The starting design is a 93-residue minibinder that lays its third strand along a strand of the target, a lipoyl-binding domain-containing protein from Propionibacteriaceae, and rests its first helix against a target loop.

The target sequence, possibly one domain of the full protein, is: MAITAITMPKWGMTMQEGEFTEWNVAEGDTVAVEDNLGGISSDKIEGELPSPAAGVIRRLIAEPGQSYEVGALLGVIADADTPDAEIEAFIAQHG

The binder begins as: SLKIFLYYMLGPKGRRALVNPTPDFSVEVSIEKIIENGVIRVHFQRVLRLSKNDVKTRNAYARFDTEKEADEWKAELEEALEEVIAEELAANQ

Modelled complex:
């Protein structure tokens, strides 16, 4: 199974960044596609951040109250048994 | 630009469910003006049924200074939704 990035979405034409408001999951949690992972706020819109994949939350990178550019890495989903070294390499390449 | 928001909120499965629903694969969309404690918002909710017992809900709230602005945004969003549905139907033909 693949390693999947959780990234800051773009949901408005002029959106270049959004505020990450909260996580609704913890590292080690199993999630399904579409599960609510947390909250995003941009411009006048506050919305939910859906999981792009099924798997285990291996890393939570984004901090509540901080702003991130569209496409920024917020967290990592992978199989429970994916080696930590592969997770770290993925983060290094993505960031 | 409201189509970008809708694409995000619906997702590929939500768009497919809009035009090709089954009892176990469907989507409901609600767009409602809400006024609470003087705050004027439009609440977008999408409820996506992926199976008999697997339902995923996605919410967003847009804020406005006046009810007129909220009403106009809601109407614009409803029109954009009709456009998304029409495009999805055409793509599946």
């Amino acid at each position: 199974m693949a390693i999947t990035a959780i990234t800051m979405p773009k949901w408005g034409m002029t959106m270049q960044e959004g505020e990450f408001t909260e996580w609704n999951v913890a590292e080690g949690d199993t999630v399904a596609v579409e599960d609510n992972l947390g909250g995003i706020s941009s411009d006048k819109i506050e919305g939910e951040l859906p999981s792009p994949a099924a798997g285990v939350i291996r890393r939570l990178i984004a901090e509540p109250g901080q702003s991130y550019e569209v496409g920024a890495l917020l967290g990592v989903i992978a199989d429970a048994d994916t080696p930590d070294a592969e997770i770290e390499a993925f983060i290094a390449q993505h960031g | 630009s409201l189509k970008i928001f809708l694409y995000y909120m619906l997702g590929p499965k939500g768009r497919r469910a809009l035009v090709n629903p089954t009892p176990d694969f469907s989507v409901e969309v609600s767009i409602e003006k809400i006024i609470e404690n003087g705050v004027i918002r439009v609440h977008f909710q999408r409820v996506l049924r992926l199976s008999k017992n697997d339902v995923k809900t996605r919410n967003a709230y847009a804020r406005f200074d006046t009810e007129k602005e909220a009403d106009e945004w809601k109407a614009e969003l409803e029109e954009a939704l009709e456009e998304v549905i029409a495009e999805e139907l055409a793509a599946n033909q």

All structures and outcomes described here are computed, and none comes from an experiment.

Along the paired strands, binder Asn59, Tyr61 and Arg63 form backbone hydrogen bonds with target Glu48, Glu46 and Lys44, respectively. On the helix, binder Ile4, Phe5 and Tyr8 gather around target Trp11, and Tyr8 also hydrogen bonds to the backbone of target Glu48. At an acidic loop, binder Arg46 and Arg58 form salt bridges with target Glu34, as binder Lys56 does with target Asp35. Each candidate is compared with the parent sequence, the best design up to that point.

Once A60S is introduced, the binder is predicted to hold the target more tightly. Ala60, in the third strand, only grazes target Ile45, Glu46 and Gly47, whereas serine hydrogen bonds to the Glu46 backbone. A small hydroxyl plausibly suits this exposed strand edge, although binder Phe5 loses its contact with target Ile45, and binder Asn59 its backbone pairing with target Glu48. A60S is carried forward.

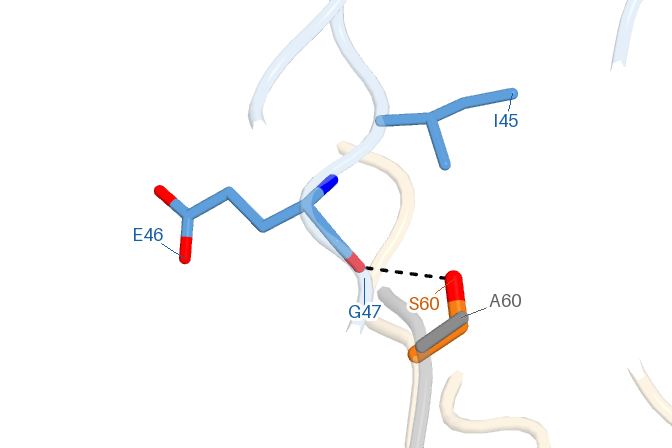
A60S beside target Ile45, Glu46 and Gly47, with the old side chain in gray, the new one in orange and target residues in blue. Only one of the repeated predictions is pictured each time, with dashes for its possible hydrogen bonds; the discussion ignores those that don't recur across predictions.

Taken as a pair, R58L and A62V are expected to give much weaker binding than the parent sequence. Leu58 still lies against target Pro50 but cannot keep the salt bridge to Glu34, while Val62, in the same strand, gains packing with target Ile45. Contacts also shift along the first helix, where binder Ile4 leaves target Trp11 and Gly12. Either mutation could be responsible, and neither is kept.

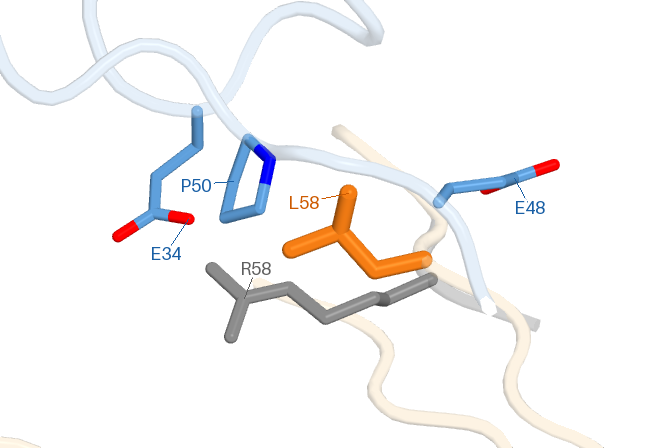
R58L with target Glu34, Glu48 and Pro50.

What R46M does is sharply reduce predicted binding. Arg46 reaches from the binder's second strand to pair with target Glu34, and with methionine there the complex cannot be modelled reliably. Methionine is long but uncharged, which suggests that the acidic loop needs a positive partner here. Arg46 stays.

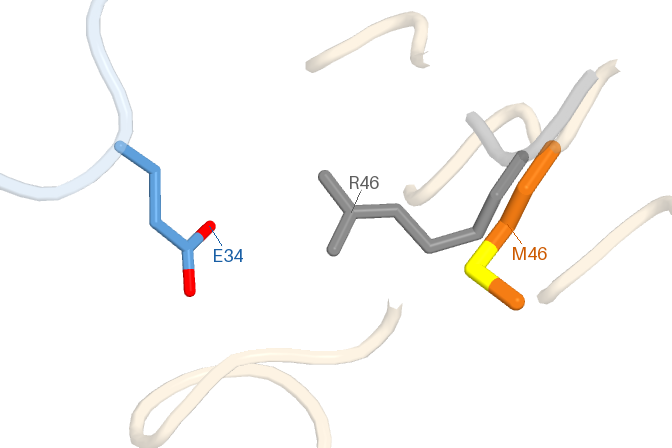
R46M with target Glu34.

With R58N and E76D in place, the modelled binder grips the target more tightly. Asn58 gives up the salt bridge to target Glu34 and only brushes Glu48 and Pro50. Meanwhile, binder Leu48 settles against target Glu34, and binder Asn59 recovers its backbone pairing with target Glu48, so a shorter polar residue may let its neighbours fit better. Position 76, in the third helix, makes no lasting target contact in either form, but this candidate does not separate the mutations. Both enter the parent sequence.

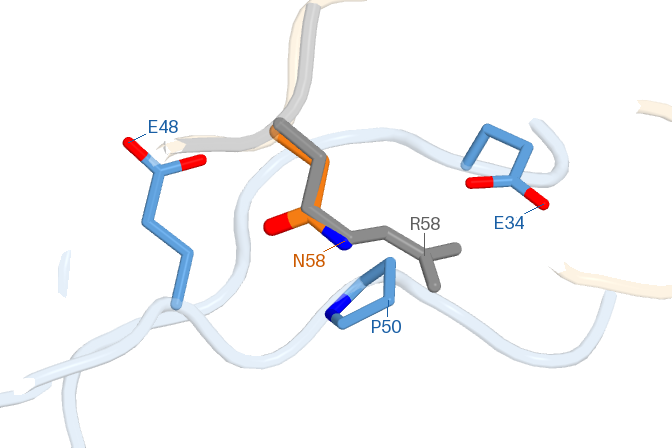
R58N with target Glu34, Glu48 and Pro50.

Together, Y8F and A62V are predicted to bind the target less tightly than the parent sequence. Phe8 keeps its ring against target Pro9 and Trp11 and also meets Pro50, but has no hydroxyl to offer the Glu48 backbone. Val62 again contacts target Ile45, while binder Ser60 loses its bond to target Glu46. The added nonpolar contact apparently fails to repay the lost hydrogen bonds, and the pair is dropped.

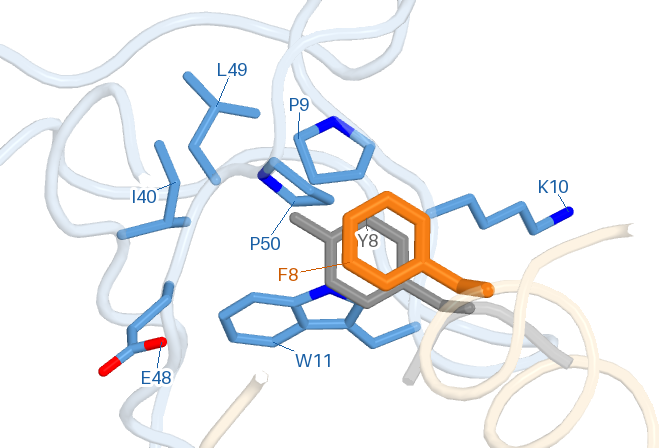
Y8F among target residues including Pro9, Trp11, Glu48 and Pro50.

The computed effect of combining Y8F with P21Y is a large loss of binding. In the parent sequence, Tyr8 contacts target Pro9, Trp11 and Glu48, whereas Pro21 lies in a binder loop without a stable target contact. The candidate has no dependable pose, so contacts cannot explain the result. Losing the hydroxyl and freeing a loop from proline's constraint could both contribute. Neither mutation is retained.

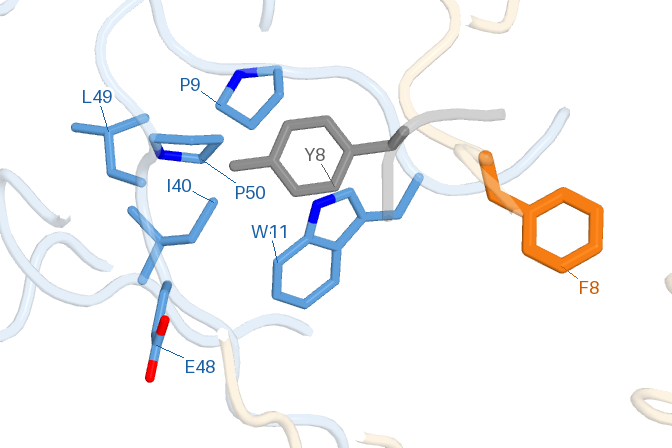
Y8F, superimposed on the earlier design's pose, near target Pro9, Trp11, Glu48 and Pro50.

Once K13L is made, predicted binding becomes tighter. Lysine and leucine alike only skim target Val33 from the binder's second helix. Elsewhere, binder Ala62 comes to rest on target Ile45, and binder Ser60 loses its hydrogen bond, which is evidently dispensable in this setting. Leucine may be a better neighbour for a nonpolar valine, but the direct contacts do not account for the gain. K13L joins the parent sequence.

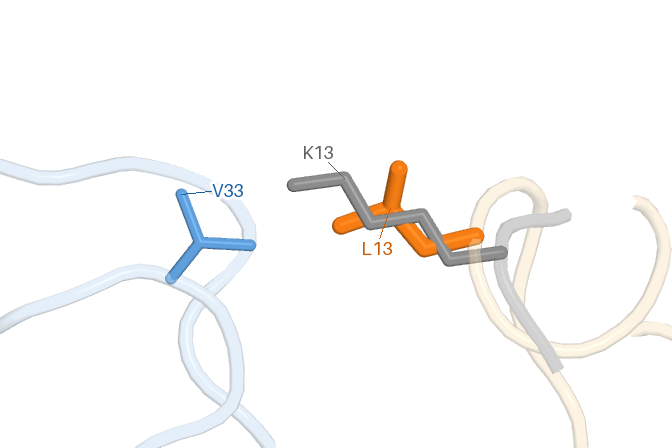
K13L with target Val33.

Taken alone, L89K is expected to bind about as tightly as the parent sequence. Neither side chain engages the target steadily from this site near the end of the third helix, which probably explains why the added charge is tolerated. The mutation is not carried forward.

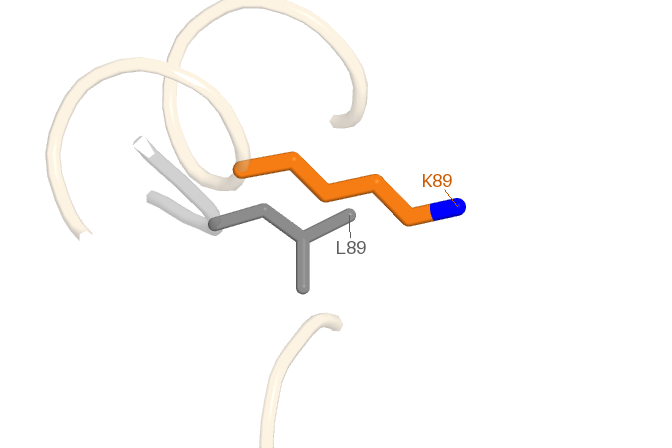
L89K, with no target residue near enough to be drawn.

What K3L and N53D do, in essence, is leave predicted binding as it was. Binder position 3, in the first helix, and position 53, in a loop, have no persistent target contact before or after. Binder Ala62 loses its packing with target Ile45 at no apparent cost. The parent sequence is unchanged.

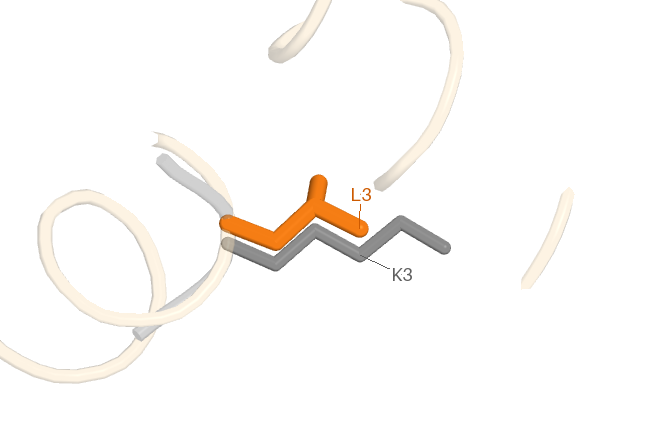
K3L, with no target residue within drawing range.

When S60W is introduced, the binder is predicted to hold the target more loosely. Ser60 now only grazes the target strand, whereas tryptophan packs against target Trp11, Gly47 and Pro50 and hydrogen bonds to the Glu48 backbone. Further contacts appear elsewhere, but binder Ile4 leaves target Trp11 and binder Tyr8 loses its own bond to target Glu48. The large ring seems to displace interactions worth more than those it adds, and Ser60 is retained.

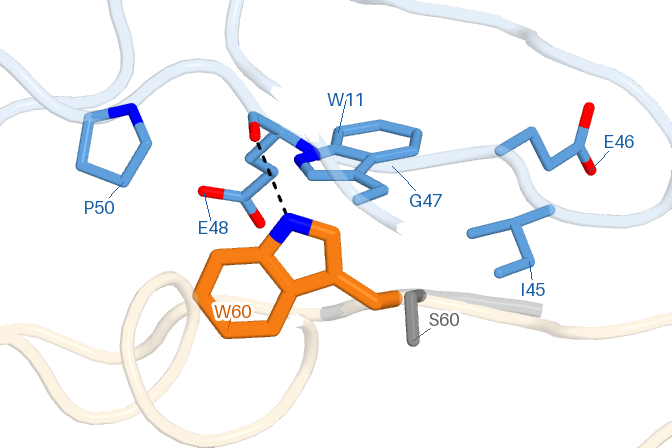
S60W with target Trp11, Pro50 and the stretch from Ile45 to Glu48.

The candidate carrying L13F and K56L is expected to bind far less tightly than the parent sequence. Leu13 has only a glancing contact with target Val33, while Lys56 lies against target Glu34 and pairs with Asp35. No reliable placement emerges for the mutated binder. Removing a positive charge from beside the acidic loop is a plausible cause, as with R46M, though the bulkier Phe13 may contribute. Both mutations are discarded.

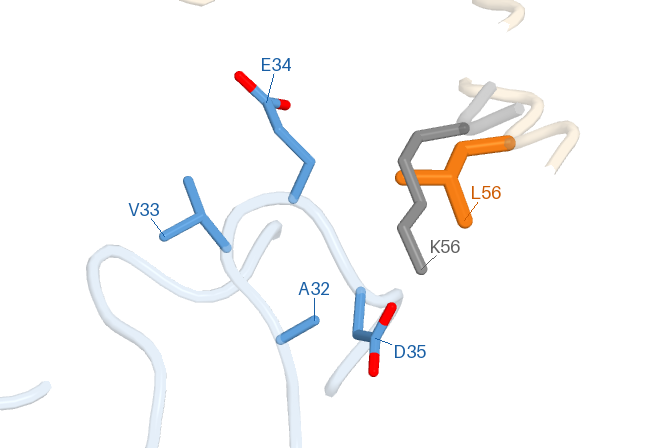
K56L beside target Ala32, Val33, Glu34 and Asp35.

The net effect of N53D with E82Q is to leave computed binding about level. One adds a negative charge to a binder loop and the other removes one from the third helix, both at sites without steady target contact. Binder Ala62 again parts from target Ile45 without evident penalty. Neither mutation is taken up.

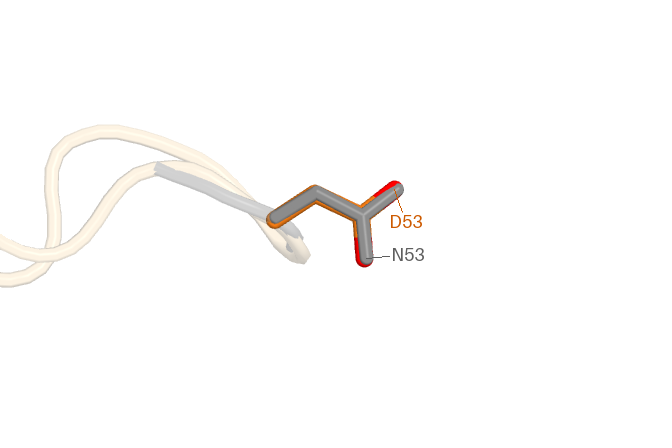
N53D, with no target residue close enough to show.

With I4W in place, the modelled binder holds the target more loosely. Ile4 touches both Trp11 and Met13 of the target, but tryptophan keeps only Met13, and binder Ala62 loses contact with target Ile45. A compact branched side chain probably fits this loop better than a broad, rigid ring. Ile4 remains.

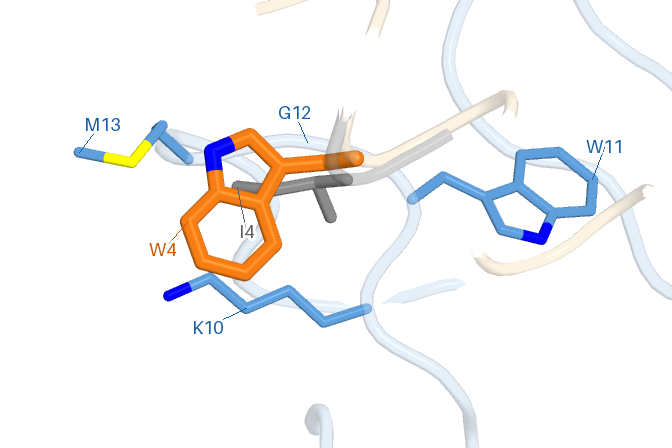
I4W beside target Lys10, Trp11, Gly12 and Met13.

Taken together, I4A and Y61R are predicted to give much weaker binding than the parent sequence. Ala4 no longer reaches target Trp11 or Met13. Arg61 preserves the backbone bond to target Glu46 and adds a salt bridge to it, but binder Phe5 and Ala62 leave target Ile45, and binder Asp65 loses a salt bridge to target Lys44. Lost packing at position 4 would be consistent with the I4W result, although Arg61 is not tested separately. The pair is set aside.

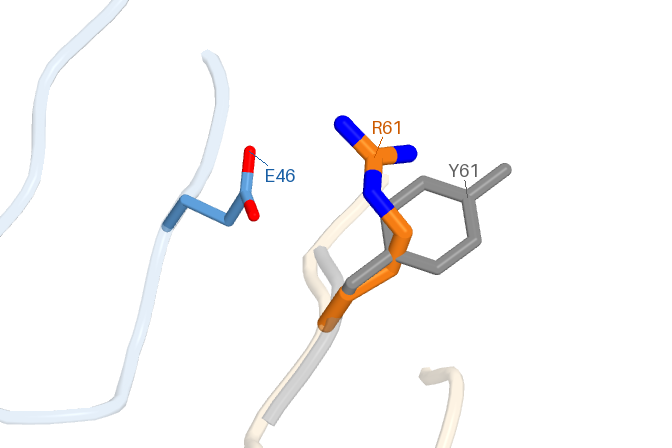
Y61R with target Glu46.

What R46K does is reduce predicted binding. Lysine maintains the salt bridge to target Glu34, yet binder Tyr8 loses its hydrogen bond to target Glu48, and binder Ala62 and Asp65 part from target Ile45 and Lys44. Since the loss is smaller than with methionine, charge appears to supply part of what is needed, with arginine's reach and broad guanidinium group perhaps supplying the rest. Arg46 is kept.

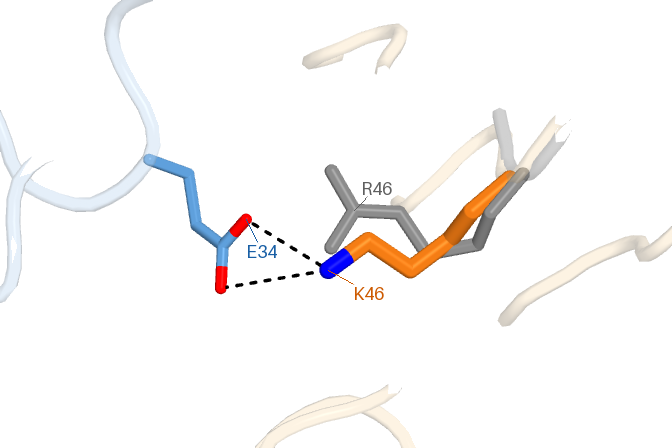
R46K with target Glu34.

Once N58R restores the original arginine, the binder is expected to bind more loosely. The salt bridge to target Glu34 and the packing with Pro50 return, but binder Asn59 loses its backbone pairing with target Glu48. This reversal isolates position 58 and supports a role for asparagine in the earlier gain, possibly because good strand pairing is worth more than another charge beside Glu34. Asn58 stays.

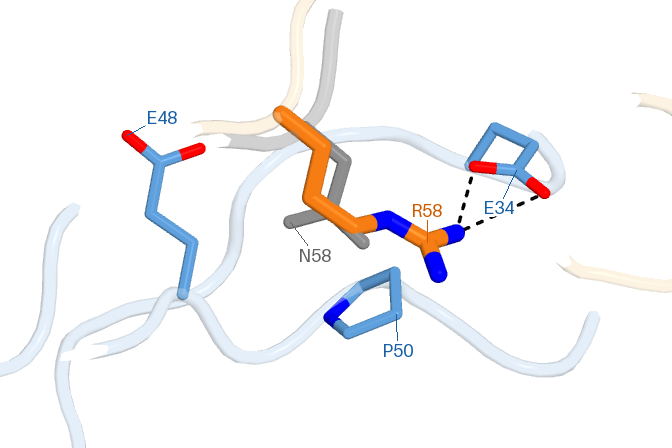
N58R with target Glu34, Glu48 and Pro50.

On its own, W73R is predicted to bind less tightly than the parent sequence. Both residues merely brush target Ile45 from the third helix, but with arginine, binder Phe5 and Ala62 lose their packing against it. The returning hydrogen bond from binder Ser60 does not make up the difference. Tryptophan may support the nonpolar surface that receives Ile45, a role poorly suited to a charged residue, and it is retained.

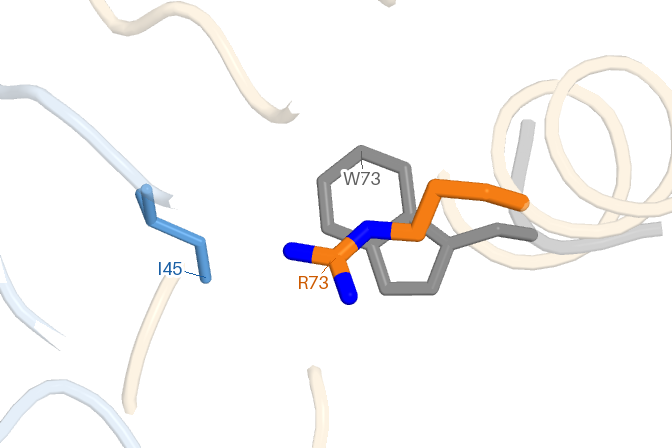
W73R with target Ile45.

The best design overall therefore carries K13L, R58N, A60S and E76D. Its interface is modelled with confidence, and its predicted binding is far better than that of the starting design.

Its sequence is: SLKIFLYYMLGPLGRRALVNPTPDFSVEVSIEKIIENGVIRVHFQRVLRLSKNDVKTNNSYARFDTEKEADEWKADLEEALEEVIAEELAANQ

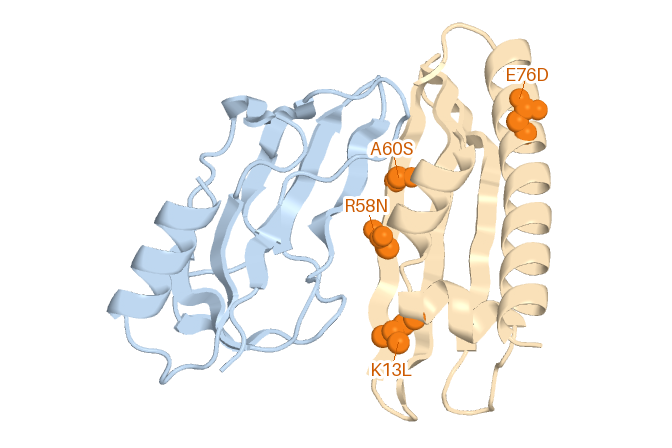
The final complex, with the target in pale blue, the binder in pale orange and the side chains changed by K13L, R58N, A60S and E76D as orange spheres.

Against this target, the predictions favor a binder whose backbone at positions 59, 61 and 63 pairs with target Glu48, Glu46 and Lys44, with modest side chains alongside. Asparagine is preferred to arginine at binder position 58, and serine to alanine or tryptophan at 60. Alanine remains at 62, where valine appears only in unfavorable double mutants. Around target Trp11, the favored arrangement is a branched Ile4, an aromatic Phe5 and a Tyr8 able to hydrogen bond to the target backbone. The acidic loop at target Glu34 and Asp35 is best met by binder Arg46 and probably Lys56, with Leu48 packed beside them. At the margins, nonpolar binder Leu13 and Trp73 fare better than the positively charged alternatives tried.

The predictions disfavor removing the charge at position 46, placing tryptophan at 4 or 60, and adding contacts at the expense of strand pairing or the helix's packing on target Trp11. Changes at binder positions 3, 53, 82 and 89, away from the interface, offer no evident gain.